Side-chain swaps in a nanobody against a Streptomyces anti-sigma factor antagonist

The surface that this nanobody covers on its target, an anti-sigma factor antagonist from Streptomyces, is built from helices and neighbouring loops. The helices present a patch of hydrophobic side chains and an arginine, while the loops add a phenylalanine and several aspartates.

Target sequence: MTARQVGDAIVLALRGDLDLESIAPLAPAVGEAGRTVTGPVVVDLSGVDFADSTTVNVLLRARGELGARLRLAQPSAFVRRLFDVIGLEQALPVYETVEDALAVTGPAG

Starting nanobody: QLQLVESGGGLVQAGGSMRLSCAASRNIGKYIVGWHRQAPGKQRELVAKIFDDFTKQADSVKGRFTISRDNTKNTVYLQMNSLKVEDTAVYYCAALGLFTDAKYWGQGTQVTVSS

Backbone model:
């Protein structure tokens, strides 16, 4: 997992096979990012080869804590299929690219 | 409840092949199904897992073991080739629900690789 700051946002990139052990750094990293910046925290999912319910649960908890500031982007083919089977698109909106996720300034009305 | 029954274990010579089967009592399309193994005195470890068309194998068995499934039979297979003595273990089938934390285990099947 890597992190980079882009203006008032932070991008957290996940990679590889995510399970209970390997996902453990994500929740602390989201918390740190939320305290460090005032803008969105974007989770880049392009490098995720495999994941399970433990990853989904961490993402759902992070969404509950940060609300609309938590954004998911660039889902891998695996992540797309996992979210489709679970039916989580409304609870965890996903942007096609990190750039799209960074460009959203919130609802204007 | 989901029930899992492993079969296909037994005694095999090193260099040989064996196929394990995990028969499920219900459709497994919404589960991540995996094979785990536990050698005497060691912790249980993941060997391979499958979800839809996506598979992942542990590095220790990559290139030798293949996981697959037949949804018409609700069965997951582990094809084990080029077997080594260190592959000797009880092999367990497990299924993890995608939406819940529910995890189901079979009773296990013994694989013994003799030199």
């Amino acid at each position: 997992m890597t992190a980079r700051q882009v203006g008032d946002a932070i991008v957290l990139a996940l990679r590889g096979d995510l399970d209970l052990e390997s996902i453990a750094p994500l929740a602390p990293a989201v918390g740190e990012a939320g305290r460090t910046v005032t803008g969105p925290v974007v989770v880049d999912l392009s490098g995720v080869d495999f994941a399970d319910s433990t990853t989904v649960n961490v993402l759902l908890r992070a969404r509950g804590e940060l609300g609309a500031r938590l954004r998911l982007a660039q889902p891998s083919a695996f992540v797309r299929r996992l979210f489709d089977v679970i039916g989580l698109e409304q609870a965890l909106p996903v942007y096609e690219t990190v750039e799209d996720a960074l460009a959203v300034t919130g609802p204007a009305g | 409840q989901l029930q899992l029954v492993e079969s296909g274990g037994g005694l095999v010579q090193a260099g040989g092949s064996m196929r394990l089967s995990c028969a499920a009592s219900r459709n497994i399309g919404k589960y991540i199904v995996g094979w785990h193994r536990q050698a005497p005195g060691k912790q249980r470890e993941l060997v391979a897992k499958i979800f839809d068309d996506f598979t992942k194998q542990a590095d220790s068995v990559k290139g030798r073991f293949t996981i697959s499934r037949d949804n018409t039979k609700n069965t997951v297979y582990l094809q084990m080739n080029s077997l080594k003595v260190e592959d000797t273990a009880v092999y367990y089938c497990a299924a993890l629900g995608l939406f819940t934390d529910a995890k189901y285990w079979g009773q296990g099947t013994q694989v013994t690789v003799s030199s």

All structures and binding outcomes here come from computation, not from measurement. Residues are numbered sequentially along each chain, not by an antibody scheme, and CDR1, CDR2 and CDR3 are the nanobody's binding loops. Each mutant is made from, and compared with, the working design, meaning the best design so far.

1. Problem: Imagine a mutant that differs from the starting nanobody only by F51W. How does its affinity compare? Solution: Its predicted affinity is far lower. The binder's F51, in CDR2, nestles among target F50, F78, R81, L82 and V85. With tryptophan there, no reliable binding arrangement emerges, which suggests that this largely hydrophobic pocket has no room for a double ring.

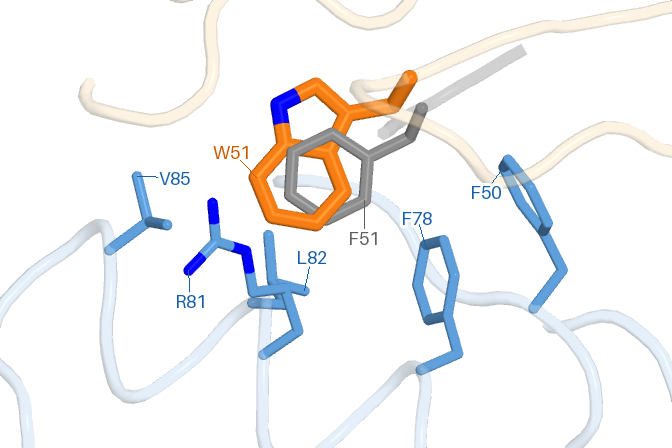
F51W beside target F50, F78, R81, L82 and V85, with the old side chain gray, the new one orange and target residues blue. The close-ups each come from a single predicted structure, whose polar contacts are dashed; only those that persist from model to model count as bonds in the text.

2. Problem: Where does F51A belong: stronger binder, weaker binder, or no change? Solution: It is predicted to be a much weaker binder. Alanine removes the ring that meets target F50, F78, R81, L82 and V85, and the nanobody can no longer be placed with confidence. A lone methyl group probably leaves the pocket unfilled.

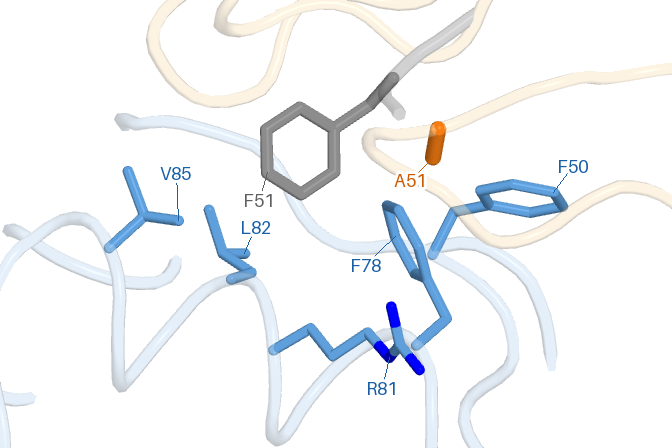
F51A with target F50, F78, R81, L82 and V85.

3. Problem: Does the F54Y/G97H mutant lose grip on the target? Solution: Yes, its modelled grip loosens greatly. Binder F54, in CDR2, rests against target A77, F78 and R81, while G97 in CDR3 just grazes target S53. The mutant has no dependable pose. Either the added hydroxyl or the bulk replacing glycine could be responsible, since the swaps come together.

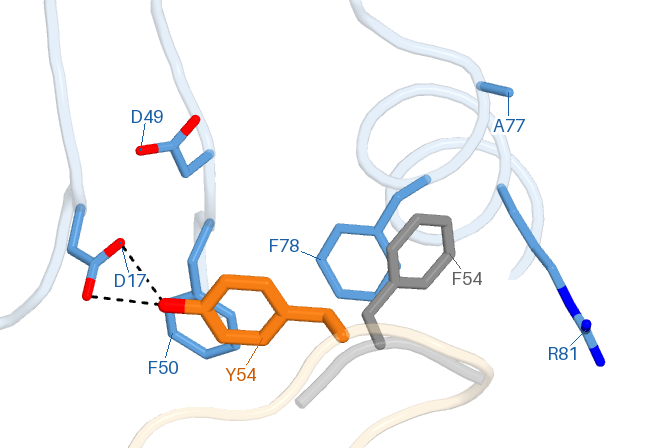
F54Y with target D17, D49, F50, A77, F78 and R81.

4. Problem: Suppose the only difference from the working design is I32Y/T55Y. What happens to affinity? Solution: Computed affinity falls steeply. Binder I32, in CDR1, lies against target F50 and D52, and T55 in CDR2 brushes the same F50. With both tyrosines, the binding geometry becomes uncertain. Crowding against this target loop is plausible, though neither swap can be singled out.

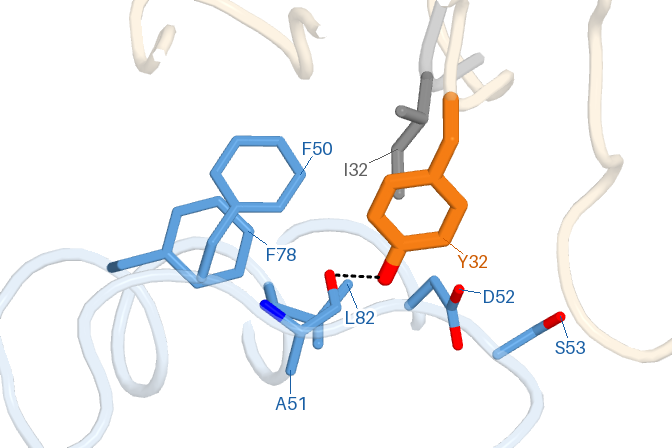
I32Y with target F50, A51, D52, S53, F78 and L82.

5. Problem: Does I32K count as stronger, weaker or unchanged? Solution: Far weaker, by prediction. Isoleucine's contacts with target F50 and D52 give way to a complex too uncertain to interpret. Lysine might seem a good partner for that aspartate, but the position appears to need a compact hydrophobic side chain against the phenylalanine.

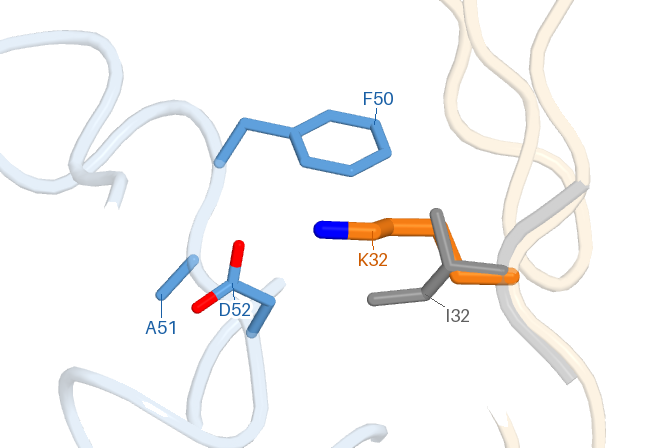
I32K laid onto the earlier design's pose, with target F50, A51 and D52.

6. Problem: If the swap is F54W, does the nanobody lose its grip? Solution: Yes, the grip is expected to loosen sharply. Phenylalanine sits against target A77, F78 and R81, whereas the tryptophan mutant finds no convincing placement. Both residues are aromatic, so size or shape is the likely difficulty.

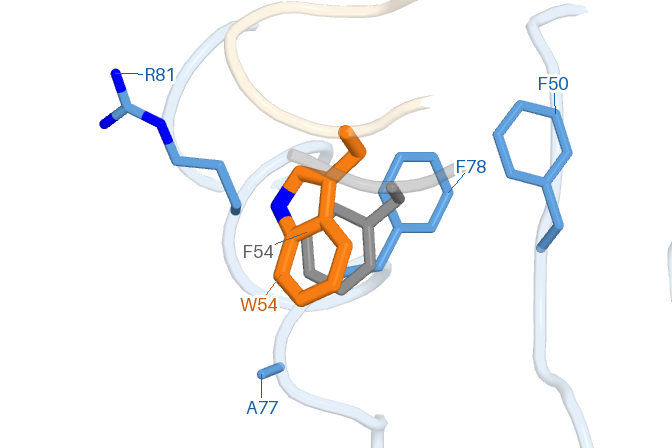
F54W with target F50, A77, F78 and R81.

7. Problem: Picture the working design with just G29R. How does its affinity compare? Solution: Predicted affinity is higher. Glycine at this CDR1 position makes no lasting contact, and arginine only skims target V85. Elsewhere, binder K56 leaves target D17, and binder D101 loses its hydrogen bond to target N57. These contacts do not readily explain the gain. G29R joins the working design.

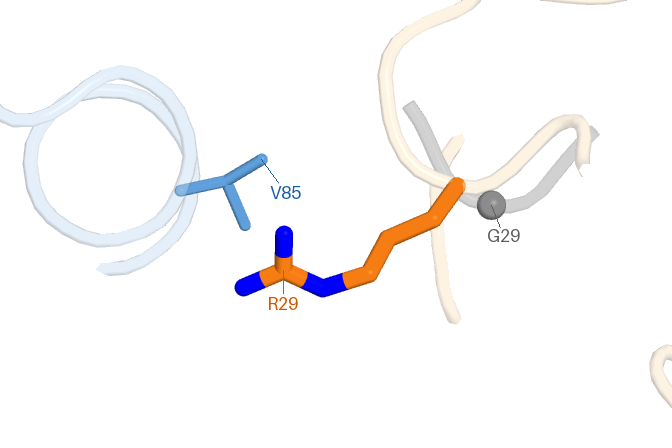
G29R with target V85.

8. Problem: Which bin takes L96D/F99V: stronger, weaker, or no change? Solution: It is a stronger binder in the prediction. In CDR3, L96 leans on target D52, while the new aspartate has no consistent partner. Binder F99 touches target I86 and L88, and the smaller valine keeps only I86. Binder K56 also regains target D17. Less bulk may let the loop settle more comfortably, but neither swap can take the credit alone. Both are carried forward.

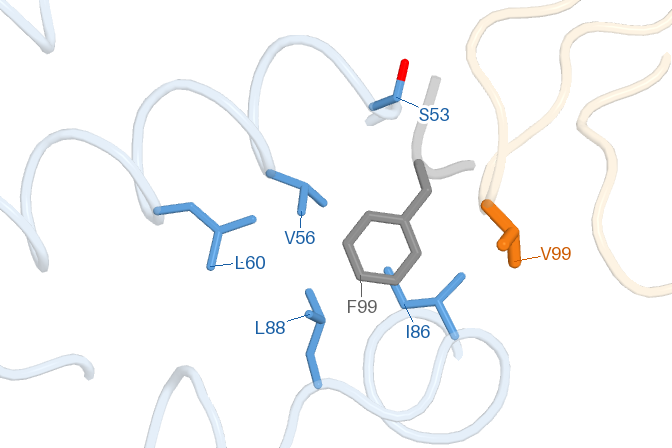
F99V with target S53, V56, L60, I86 and L88.

9. Problem: Does F51M/F54L cost the binder any grip? Solution: Yes, its computed grip is far looser. Between them, the binder's phenylalanines cover target F50, A77, F78, R81, L82 and V85, and their replacements yield no trustworthy complex. Methionine and leucine are still hydrophobic, so a flat, rigid ring probably matters at one position or both.

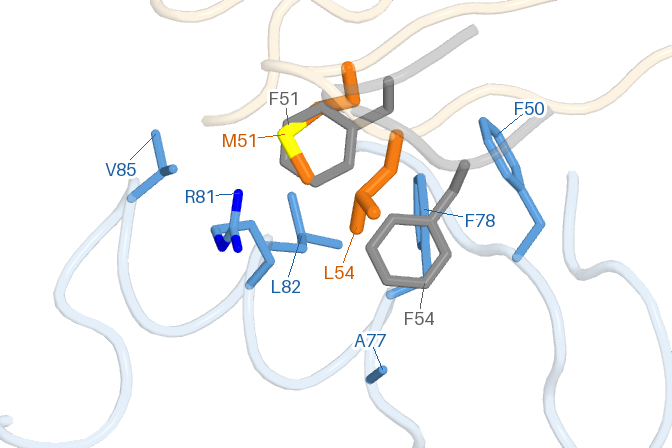
F51M/F54L with target F50, A77, F78, R81, L82 and V85.

10. Problem: Imagine changing only R29I/K30Y. Where does affinity go? Solution: Predicted affinity is roughly unchanged. In the working design, R29 now rests on target V85, which binder K30 only grazes. In the mutant, I29 lightly brushes target R81 and V85, while Y30 takes over the closer contact with V85. One CDR1 contact seems to substitute for another, and neither swap is kept.

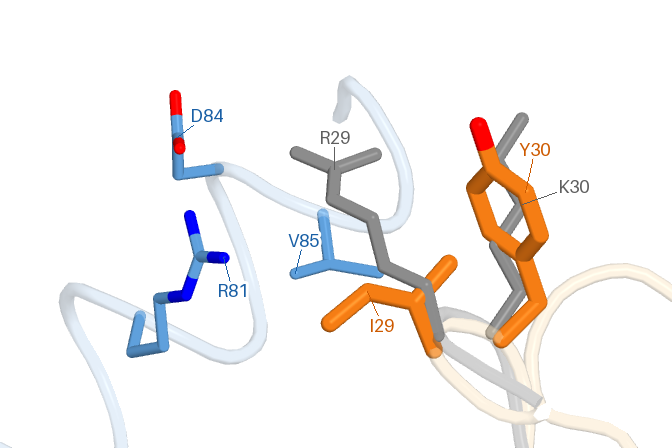
R29I/K30Y with target R81, D84 and V85.

11. Problem: Is F54H a stronger binder, a weaker one, or neither? Solution: It is modelled as much weaker. Histidine preserves the contacts with target F50, A77 and F78 but loses the one with R81. A smaller, more polar ring is probably a poorer match for this largely nonpolar surface.

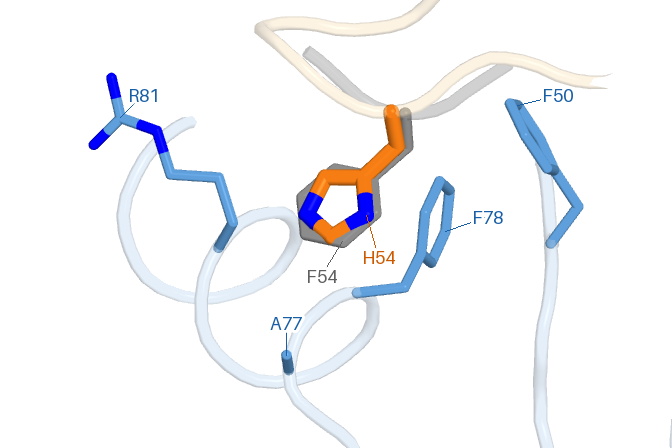
F54H with target F50, A77, F78 and R81.

12. Problem: With D52N in its CDR2, does the binder lose grip? Solution: Yes, a great deal, according to the prediction. The binder's D52 lies against target R81 and forms a salt bridge with it. Asparagine has nearly the same shape but no charge, and the mutant lacks a well-defined pose. That points to the charge pairing as an anchor.

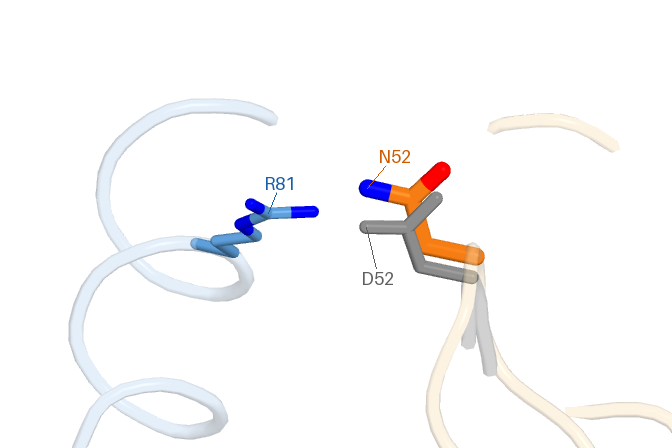
The binder's D52N with target R81.

13. Problem: Consider a mutant that differs only by K49R. How does its affinity compare? Solution: Computed affinity is lower. Binder K49, in CDR2, forms a salt bridge with target D17 and lies along target F50. Arginine keeps the F50 contact but loses the bridge, although binder K56 now pairs with D17. Positive charge alone seems insufficient, perhaps because arginine's broad tip fits less well than lysine's amine.

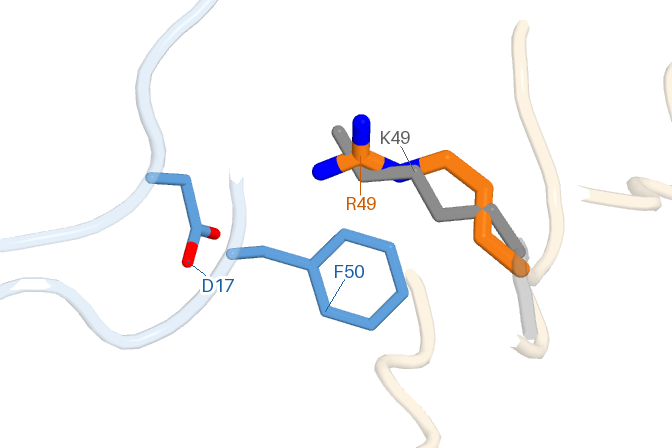
K49R with target D17 and F50.

14. Problem: In a working design that now carries G29R/L96D/F99V, is F54W stronger, weaker or no different? Solution: It is predicted to be far weaker. This time tryptophan reaches the same target residues as phenylalanine: F50, A77, F78 and R81. However, binder R29 comes close to target R81, putting like charges together. That repulsion or a strained fit of the larger ring may contribute.

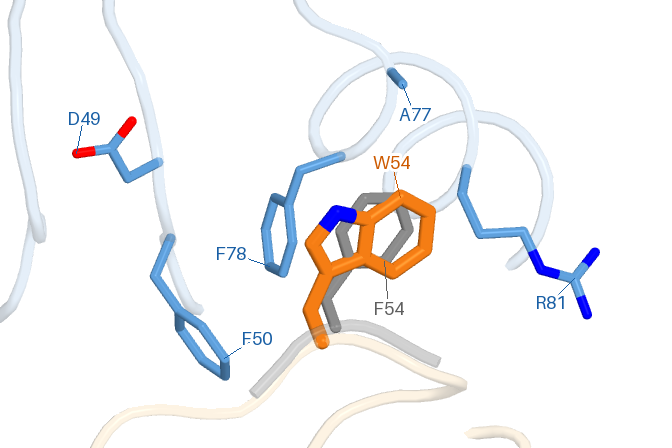
F54W with target D49, F50, A77, F78 and R81.

15. Problem: Does F54R loosen the binder's hold? Solution: Yes, the modelled hold is much looser. Arginine still touches target F78 and R81 but gives up F50 and A77. It also sets a positive charge beside target R81, so repulsion probably compounds the loss of the aromatic ring.

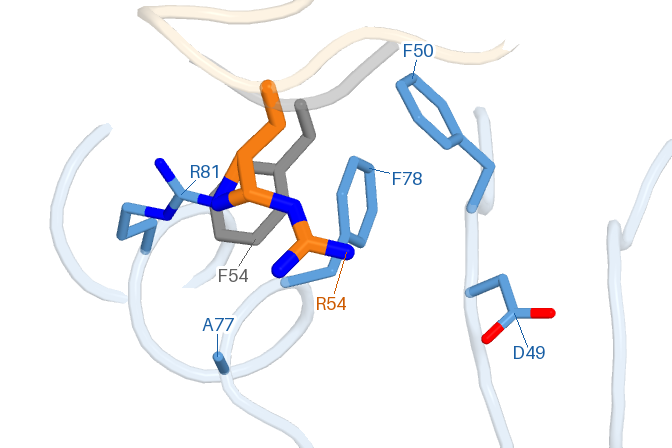
F54R with target D49, F50, A77, F78 and R81.

16. Problem: Suppose K49M is the only swap. What becomes of affinity? Solution: It is expected to be far lower. Lysine engages target D17 and F50, whereas the methionine mutant has no credible docked position. Methionine resembles lysine's hydrocarbon stem but cannot form a salt bridge. Together with K49R, this suggests that a precisely placed positive charge matters here.

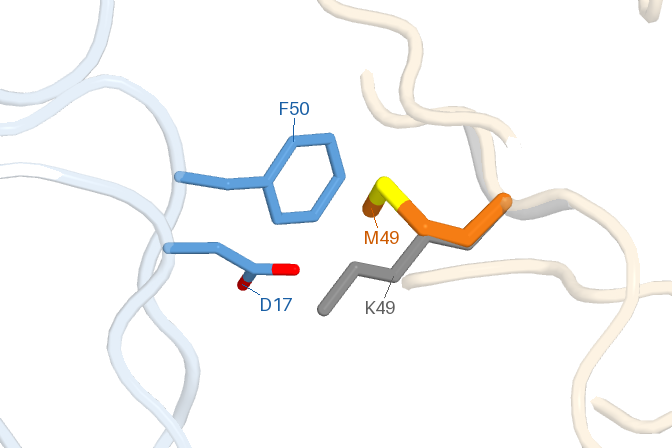
K49M laid onto the earlier design's pose, with target D17 and F50.

17. Problem: How should K103Y be sorted: stronger, weaker, or no change? Solution: Stronger, as computed. Neither lysine nor tyrosine at this CDR3 position keeps in contact with the target, so the effect is probably indirect. Binder K56 gains a salt bridge with target D49, and binder D96 gains a hydrogen bond to the backbone of target S53. Against that, D96 nears the like-charged target D52, and binder V99 leaves target I86. The new polar contacts may outweigh these costs. K103Y enters the working design.

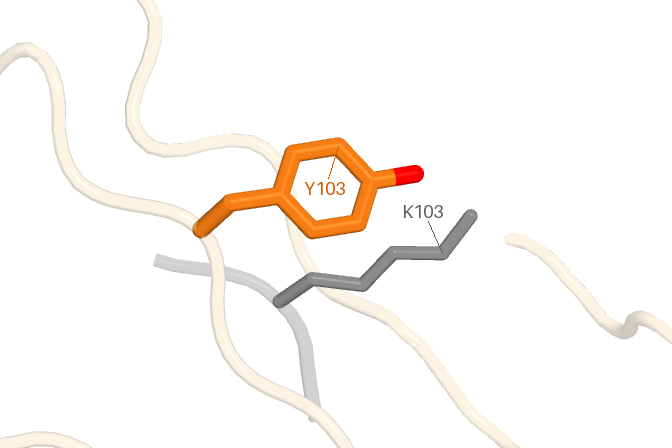
K103Y, with no target residue close enough to be drawn.

18. Problem: With K103Y in place, does F54W cost grip? Solution: Yes, the predicted grip loosens greatly. Tryptophan retains target A77, F78 and R81 but loses F50. Binder K30 replaces R29 against target V85, and binder V99 loses its contact with target L88. The larger ring appears to disturb the fit well beyond its own position.

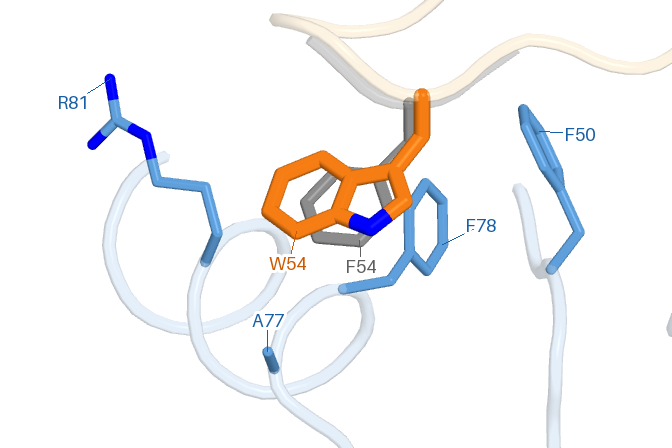
F54W with target F50, A77, F78 and R81.

19. Problem: Imagine the working design altered only by F51Y/D52E. How does its affinity compare? Solution: Modelled affinity is far lower. Binder F51 sits among target F78, R81, L82 and V85, and binder D52 pairs with R81, but the mutant settles into no clear arrangement. A hydroxyl may be unwelcome in the pocket, or the longer acid may misplace its charge. The two effects cannot be separated here.

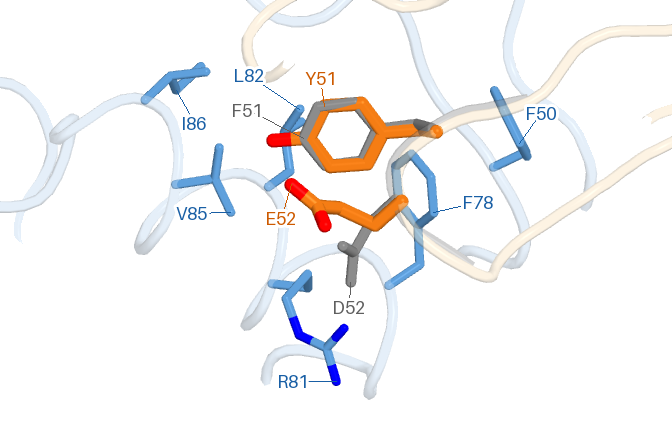
F51Y/D52E laid onto the earlier design's pose, with target F50, F78, R81, L82, V85 and I86.

The best design overall is mutant 17, which carries G29R/L96D/F99V/K103Y. It is predicted to bind far better than the starting nanobody, and its interface is modelled with confidence.

Final sequence: QLQLVESGGGLVQAGGSMRLSCAASRNIRKYIVGWHRQAPGKQRELVAKIFDDFTKQADSVKGRFTISRDNTKNTVYLQMNSLKVEDTAVYYCAADGLVTDAYYWGQGTQVTVSS

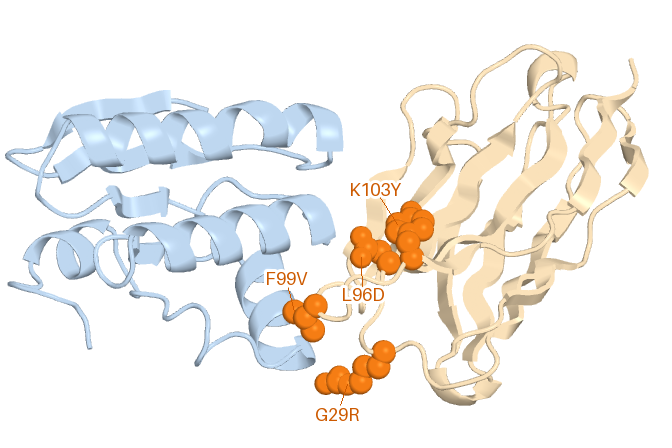
The whole final complex, with the target pale blue, the binder pale orange and the side chains that differ from the start as orange spheres.

What, then, does this target want from a binder? The predictions favor an interface carried by CDR2, with phenylalanine at binder position 51 against target F78, R81, L82 and V85, and another at 54 against target F50, A77, F78 and R81. Around these rings they favor well-placed charges: lysine at 49 for target D17, and aspartate at 52 for target R81. In the final model, binder D53 and K56 add salt bridges to target R81 and D49 respectively, though neither is tested by a swap.

In the binder's other loops, the predictions favor keeping isoleucine at 32, against target F50 and D52. Binder L98, also untested, covers target D52, L82 and I86. The computed gains come from outside the CDR2 core: arginine at 29, tyrosine at 103, and aspartate at 96 together with valine at 99. Direct contacts explain these gains only in part.

The predictions argue against enlarging or shrinking the binder's ring at 51, putting tryptophan, histidine or arginine at 54, placing lysine at 32, and removing the charge at 49 or 52. Even a conservative swap such as K49R lowers predicted affinity, so the favored approach is to preserve the core's shapes and charges and vary the positions around it.